# A nanobody at the helix end of a DUF488 protein

A glycine at the end of a helix marked this site on a bacterial DUF488 domain-containing protein. Having no side chain, it left its backbone open to the binder, a nanobody. All structures and binding outcomes described here came from computation, and none was measured.

Target sequence: MSREARIRVARIYDDVEPDDGQRVLVDRIWPRGIRKDDPRVGIWCKGVAPSTELRQWYHHQPERFDEFAARYEAELSGSAALAELHTLAQGGVVTLVTATREVAGSHVAVLANLLKAR

Starting nanobody: QVQLVESGGGVVQPGRSLRLSCAASGFTSSIVRMGWYRQAPGKQRELVASILIKDSATNYADSVKGRFTISRDNSKNTMYLQMNSLKPEDTAVYYCATFANIDDNLKLYWGQGTQVTVSS

Predicted structure:
């Protein structure tokens, strides 16, 4: 596997894929309808999720995405949770999982880019 | 209390082998990945090998592929690194790492390290 292929993204409600490696739920709020032992979750790493304040401000408004990404990256600066997730991704494929419907316009897209750049 | 204890390091000549062990204690059933990292003087810590607990899938740094083998004894919570055909550039402190899901977060634990020195 190339280093560029080590980060995948998925929705929690979609089927698990064989090539997902370690799945990591990166939402602050636990997904509706998902049991605590659901195998689709993998690990819950809520420490990398955007603050409630930032999430509510963004409210999935696509025109705000560039500012959201910049503010979210600032929240993650010096984050121990992000550093631990980055170290995990060095060891193999990681799939970032979210309940968000529009993955490309979500915090998961920002996280994936940060993890791939390292 | 979570503890990781490495052993098996030492001084060897190039071309020889060593086997590192990492005994993990104090963990519940929450471990998701284990691995070996190393740090040479003046360098950053780097991945050597990892193993995903779920399916035993392994990953290796390019510099050690074909020479090193990571394995785990499921019954003893012990991980091993078999290091064959050792080279001077393998000289480093080797650290055991364990990733666990604790308190709704990812937690990374490090051992204290074991020195491996490869020199003639």

With each chain numbered sequentially, rather than by an antibody scheme, that glycine was the target's Gly91. The binder's Arg33, Ser50 and Asn59 hydrogen-bonded to its backbone. Nearby, Leu106 of the binder's CDR3 lay between the same helix and a target loop carrying Ile43 and Trp44.

## The CDR2 edge and the flank of CDR3

The first mutant had aspartate in place of Asn59, the CDR2 residue resting on the target's Gly91. The mutation was predicted to favor complex formation, and this design became the running best. Asp59 gave up the backbone hydrogen bond, but lay against the target's Gly91 and Gly92 and formed a salt bridge with its Arg3. A negative charge probably suited this arginine-bearing edge of the site.

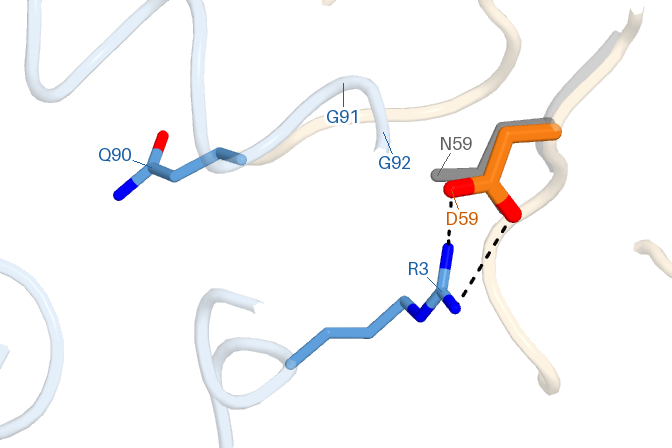
Aspartate in place of Asn59, with the old side chain gray, the new one orange, and the target's Arg3, Gln90, Gly91 and Gly92 blue. Here and below, any dashes link polar atoms that lie close in one sampled model; the description keeps to bonds found in a majority of the models.

Leucine in place of Lys54, which had no lasting target contact, came together with tryptophan in place of the salt-bridging Asp59. These CDR2 mutations were computed to disfavor binding strongly. No reliable arrangement of the complex emerged. Trading a small acid for a bulky ring may have been costly, although neither mutation was tested alone.

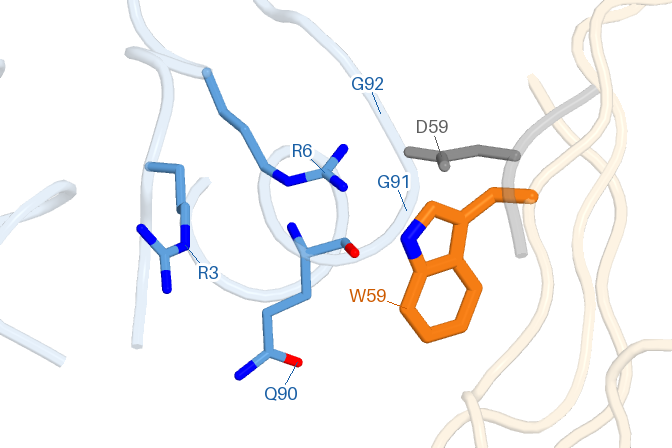
Tryptophan in place of Asp59, near the target's Arg3, Arg6, Gly91 and Gly92.

Tyrosine in place of Lys107 altered a CDR3 residue that only grazed the target's Glu84. The predicted verdict was strongly destabilizing, and the binder could not be placed with confidence. So slight a contact did not explain the result, though lysine may have offered longer-range charge attraction or supported the loop's shape.

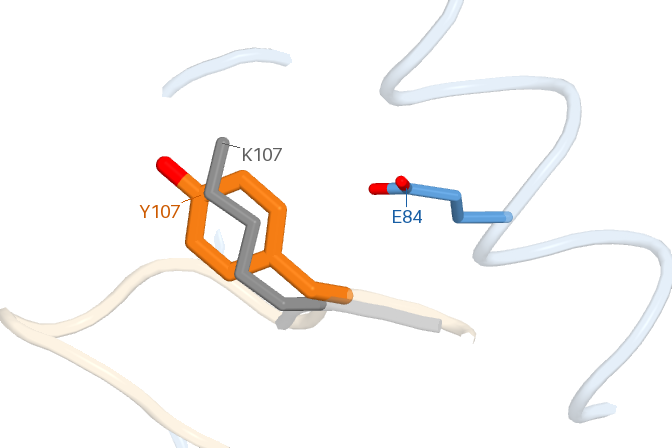
Tyrosine in place of Lys107, laid onto the earlier design's pose beside the target's Glu84.

## CDR1, CDR2 and the target helix

Glutamine in place of Arg33 changed a CDR1 residue that leaned on the target's Leu88 and hydrogen-bonded to its Gly91 backbone. In the model, this disfavored complex formation. Gln33 still reached Leu88 but lacked the hydrogen bond. The binder's Leu52 also lost the target's Gln22, and its Asp59 no longer rested on Gly91 and Gly92, suggesting that arginine had helped seat CDR2 in this design.

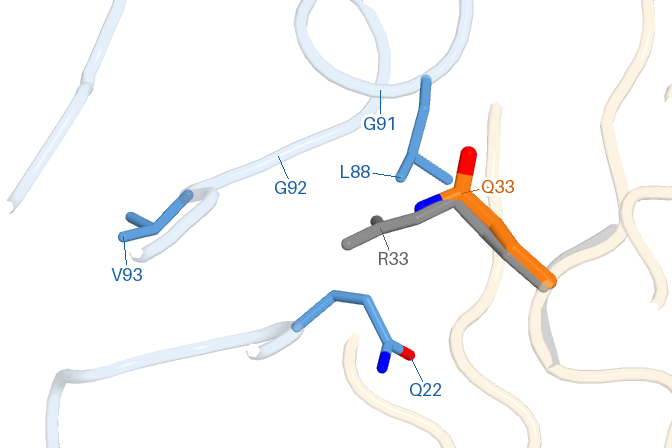
Glutamine in place of Arg33, with the target's Gln22, Leu88, Gly91 and Gly92.

The next mutant combined glycine in place of Ser56, which had no steady partner on the target, with asparagine in place of Asp59, the partner of the target's Arg3. This pair within CDR2 was expected to disfavor binding. Gly56 made no lasting contact, while Asn59 regained the hydrogen bond to the target's Gly91 and lost the salt bridge. The result agreed with the first mutant, though a contribution from glycine could not be excluded.

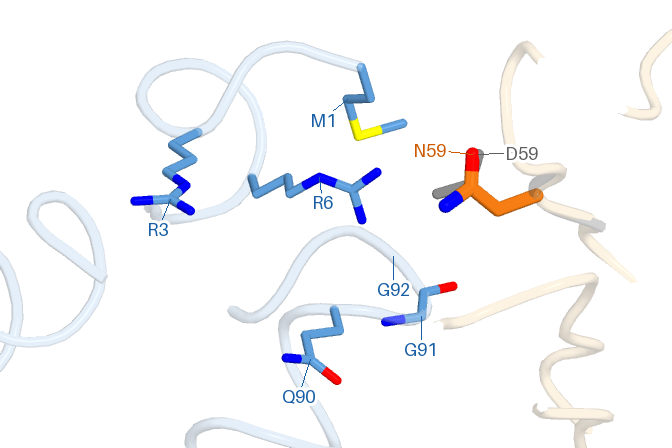
Asparagine in place of Asp59, near the target's Arg3, Arg6, Gly91 and Gly92.

Asparagine was then put in place of both Leu52, which lay against the target's Gly21 and Gln22, and the unengaged Lys54. The computed verdict was roughly neutral, and the running best was kept. Neither asparagine held a steady contact, so the leucine's packing apparently contributed little in this setting.

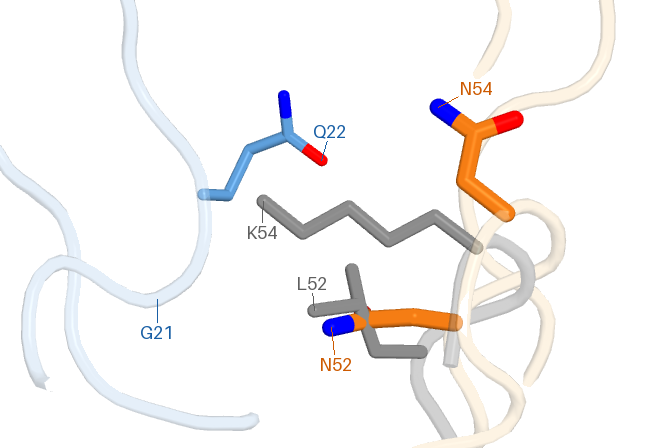
Asparagines in place of Leu52 and Lys54, with the target's Gly21 and Gln22.

Arginine in place of Leu52 brought a long, charged side chain to the same contact with the target's Gly21 and Gln22. It was predicted to disfavor complex formation strongly, and no dependable pose was found. One possible cause was repulsion or crowding from the binder's own Arg33, since these positions usually lie close together in a nanobody.

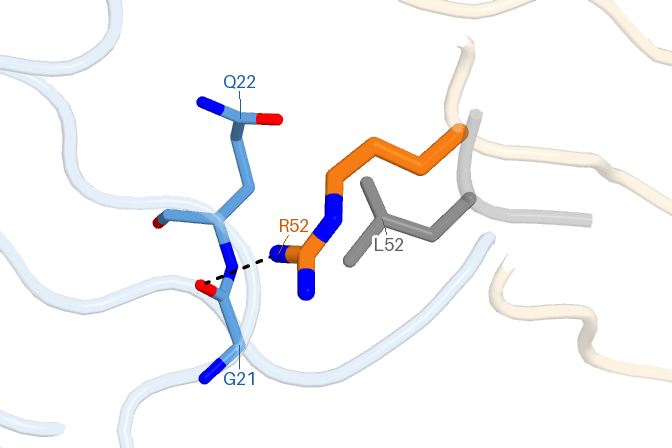
Arginine in place of Leu52, with the target's Gly21 and Gln22.

Lysine in place of Leu108 changed a side chain lying on Glu84 and Thr87 of the target helix. This mutation within CDR3 sharply disfavored modelled binding and left the binder's position uncertain. Although a glutamate was within reach, the position seemed to need a compact nonpolar group more than a complementary charge.

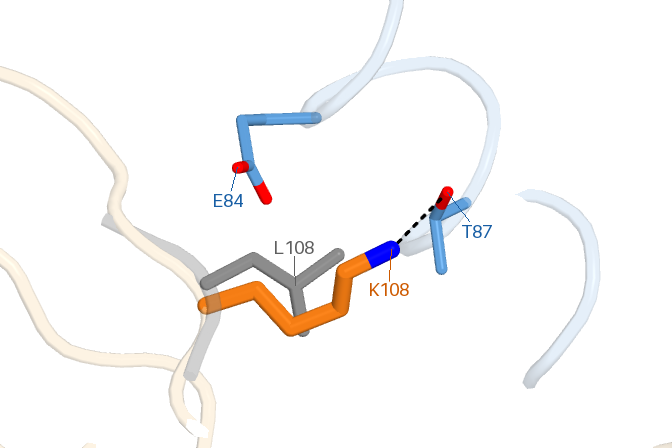
Lysine in place of Leu108, with the target's Glu84 and Thr87.

Glutamine in place of Arg33 was next combined with arginine in place of Leu52. The old residues touched the target's Leu88 and Gly91, and its Gly21 and Gln22, respectively. The predicted verdict was stabilizing, and both mutations joined Asp59 in the running best.

Gln33 lay on Leu88, and Arg52 on Gly21 and Gln22. In the binder's CDR3, Asn101 gained a hydrogen bond to the target's Trp44 backbone, and the Leu108 backbone gained one to the target's Glu84. Each mutation had been unfavorable alone, so the benefit belonged to the pair. Removing Arg33 plausibly made room for a positive charge at position 52.

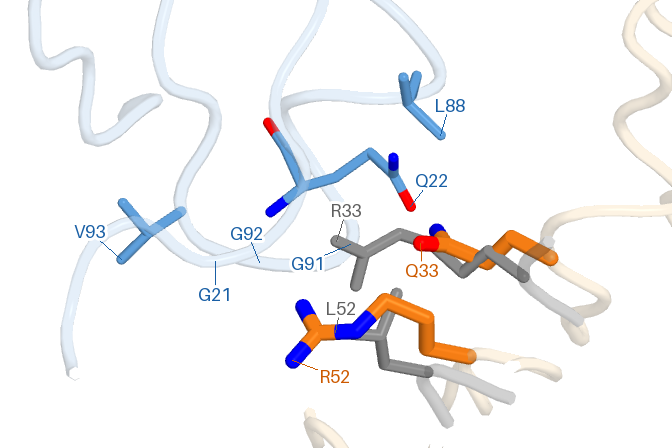
Glutamine in place of Arg33 and arginine in place of Leu52, with the target's Gly21, Gln22, Leu88 and Gly91.

## From the helix face to the target's Ile43 loop

Histidine was put in place of both Arg52, which touched the target's Gly21 and Gln22, and Phe99, which covered its Thr87 and Leu88. The pair was computed to disfavor complex formation strongly. His52 hydrogen-bonded to the target's Gln22, and His99 to the backbone of its Glu84 and Leu88. Among other shifts, the binder's Leu47 and Asp59 came away from the target's Gly91, and Asn101 lost its bond to Trp44. The new hydrogen bonds perhaps failed to repay the cost of burying polar groups, but neither histidine could be singled out.

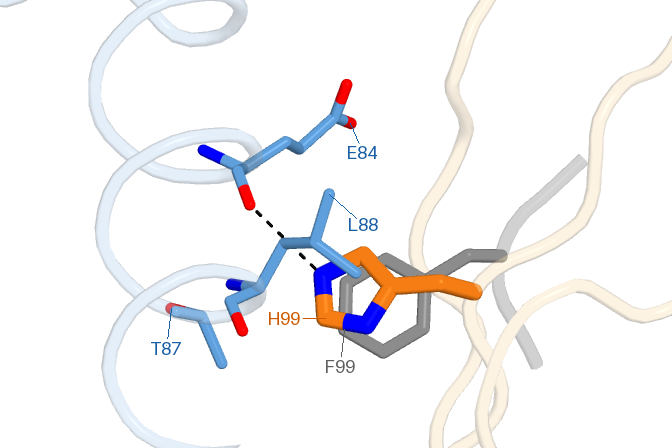
Histidine in place of Phe99, with the target's Glu84, Thr87 and Leu88.

Aspartate in place of Val32 altered a contact with the target's Ile43. This mutation within CDR1 was predicted to disfavor binding heavily, and it yielded no trustworthy pose. A carboxylate against isoleucine would probably have shed water without finding a polar partner.

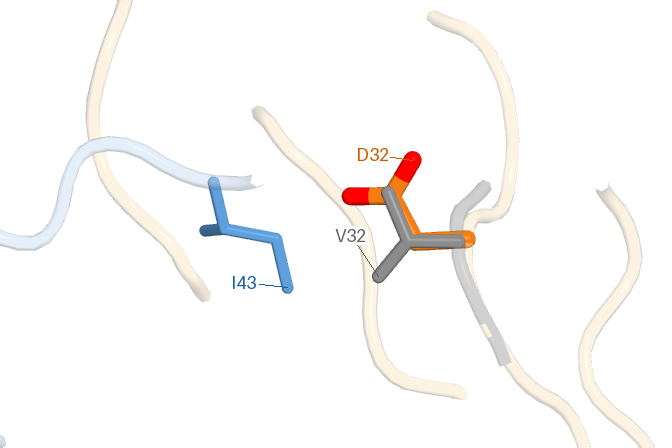
Aspartate in place of Val32, laid onto the earlier design's pose beside the target's Ile43.

Tyrosine in place of Asn101 changed a CDR3 residue that also touched the target's Ile43 and hydrogen-bonded to its Trp44 backbone. The computed verdict was strongly destabilizing, with no well-defined complex. The ring was probably too large for a place where a short amide had met the target's main chain.

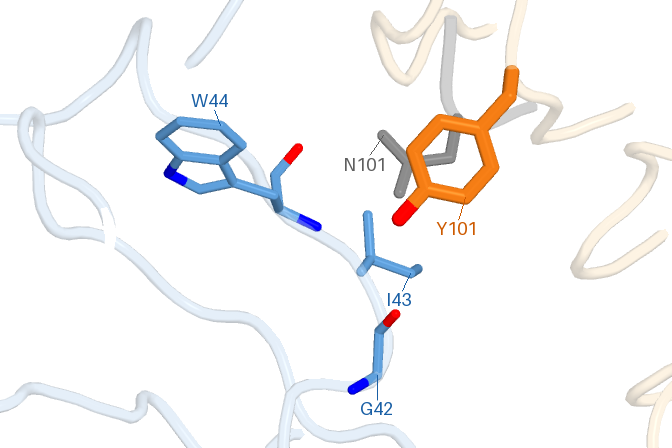
Tyrosine in place of Asn101, laid onto the earlier design's pose with the target's Gly42, Ile43 and Trp44.

Leucine in place of Asn105 accompanied arginine in place of Lys107. Asn105 had paired backbone to backbone with the target's Trp44 and hydrogen-bonded to the main chain of its Lys46 and Gly47, whereas Lys107 only brushed its Glu84. Together the mutations were expected to disfavor complex formation strongly, and no convincing pose remained. Leucine's inability to form side-chain hydrogen bonds offered one explanation, but position 107 had also been sensitive to change.

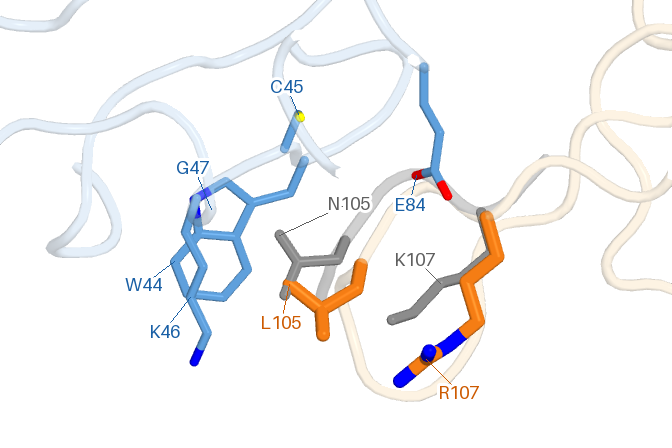
Leucine in place of Asn105 and arginine in place of Lys107, with the target's Trp44, Lys46, Gly47 and Glu84.

## Along the target helix to Gly91

Threonine in place of Asp59 changed a residue that by now formed salt bridges with the target's Arg3 and Arg6, touched its Gly91 and Gly92, and hydrogen-bonded to the Gly92 backbone. This CDR2 mutation had a roughly neutral influence on predicted binding, and aspartate was retained. Thr59 rested on Gly91 and bonded to its backbone. The salt bridges thus appeared dispensable here, perhaps because threonine fitted the helix end well enough to compensate.

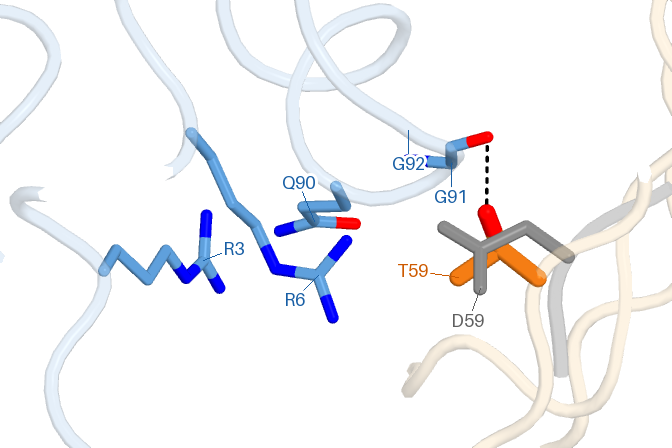
Threonine in place of Asp59, near the target's Arg3, Arg6, Gly91 and Gly92.

Valine in place of Leu108 shortened a residue that lay on the target's Glu84 and Thr87 and bonded to Glu84 through its backbone. The modelled verdict was stabilizing, and valine entered the running best. Val108 kept only the packing against Glu84, so the contacts did not explain the gain. A beta-branched residue may have steadied the extended backbone at the base of CDR3.

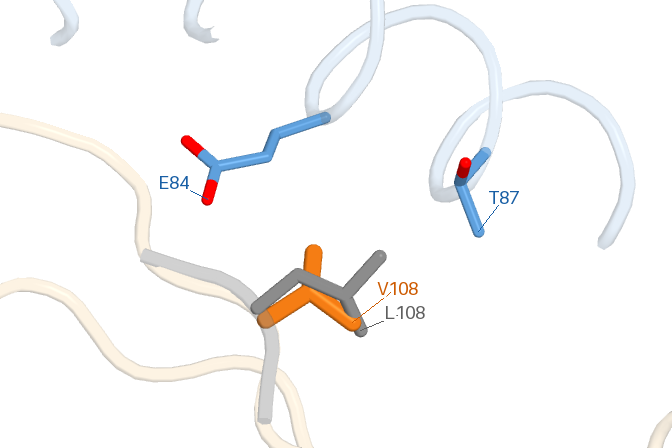
Valine in place of Leu108, with the target's Glu84 and Thr87.

Methionine in place of Phe99 exchanged the ring over the target's Thr87 and Leu88 for a flexible chain. It was predicted to leave complex formation about unchanged and was not carried forward. Met99 covered the same residues. Elsewhere in the binder, the Tyr60 backbone bonded to the target's Arg3 and Val108 reached its Thr87, while Leu106 lost the target's Ile43. Nonpolar bulk seemed to matter more at position 99 than aromaticity.

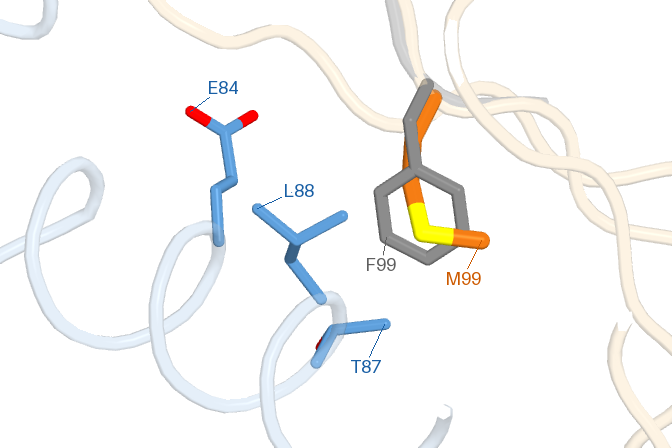
Methionine in place of Phe99, with the target's Glu84, Thr87 and Leu88.

Leucine in place of Arg52, which touched the target's Gly21, was paired with asparagine in place of Asp59, which engaged its Arg6, Gly91 and Gly92. These CDR2 mutations were computed to disfavor binding strongly. Leu52 found no steady contact, and Asn59 touched and hydrogen-bonded to Gly91 without a salt bridge. Both probably contributed, since earlier comparisons had favored aspartate over asparagine and, alongside Gln33, arginine over leucine.

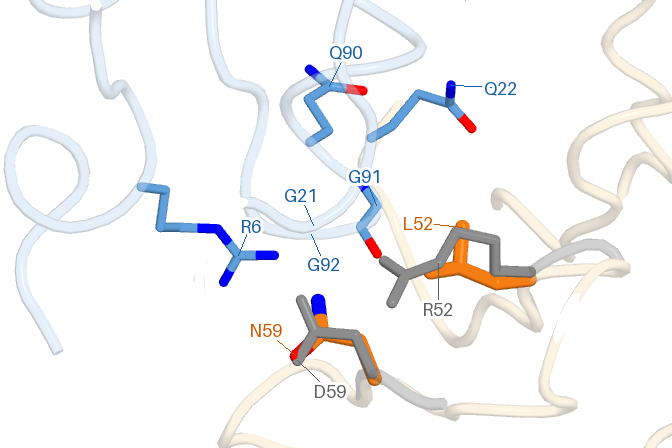
Leucine in place of Arg52 and asparagine in place of Asp59, with the target's Arg6, Gly21, Gln22, Gly91 and Gly92.

## The interface as a whole

The best design overall differed from the start by Gln33, Arg52, Asp59 and Val108. Its predicted binding was far more favorable, and its interface was modelled with confidence.

Final nanobody: QVQLVESGGGVVQPGRSLRLSCAASGFTSSIVQMGWYRQAPGKQRELVASIRIKDSATDYADSVKGRFTISRDNSKNTMYLQMNSLKPEDTAVYYCATFANIDDNLKVYWGQGTQVTVSS

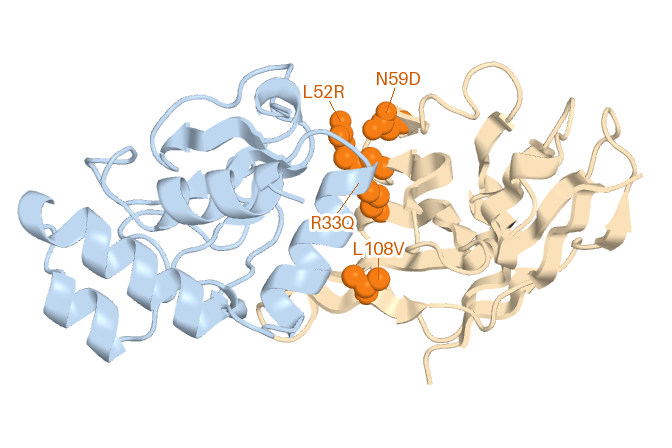
The whole final complex, with the target pale blue, the binder pale orange, and the side chains that differ from the start as orange spheres.

Against the target's helix and Ile43 loop, the predictions favored nonpolar binder side chains: valine at 32, phenylalanine or methionine at 99, and valine over leucine at 108. They also favored keeping the binder's Asn101 and Asn105, small amides that met the loop's backbone, and Lys107 despite its slight contact. The binder's Tyr37, Leu47, Ser50, Asp104, Leu106 and Trp110 completed the interface but were never varied.

Around the target's Gly91, the predictions favored aspartate at binder position 59, with threonine about as good, and Gln33 together with Arg52. They weighed against either half of that pair alone, against aspartate at 32 or lysine at 108, and against tyrosine at 101 or 107.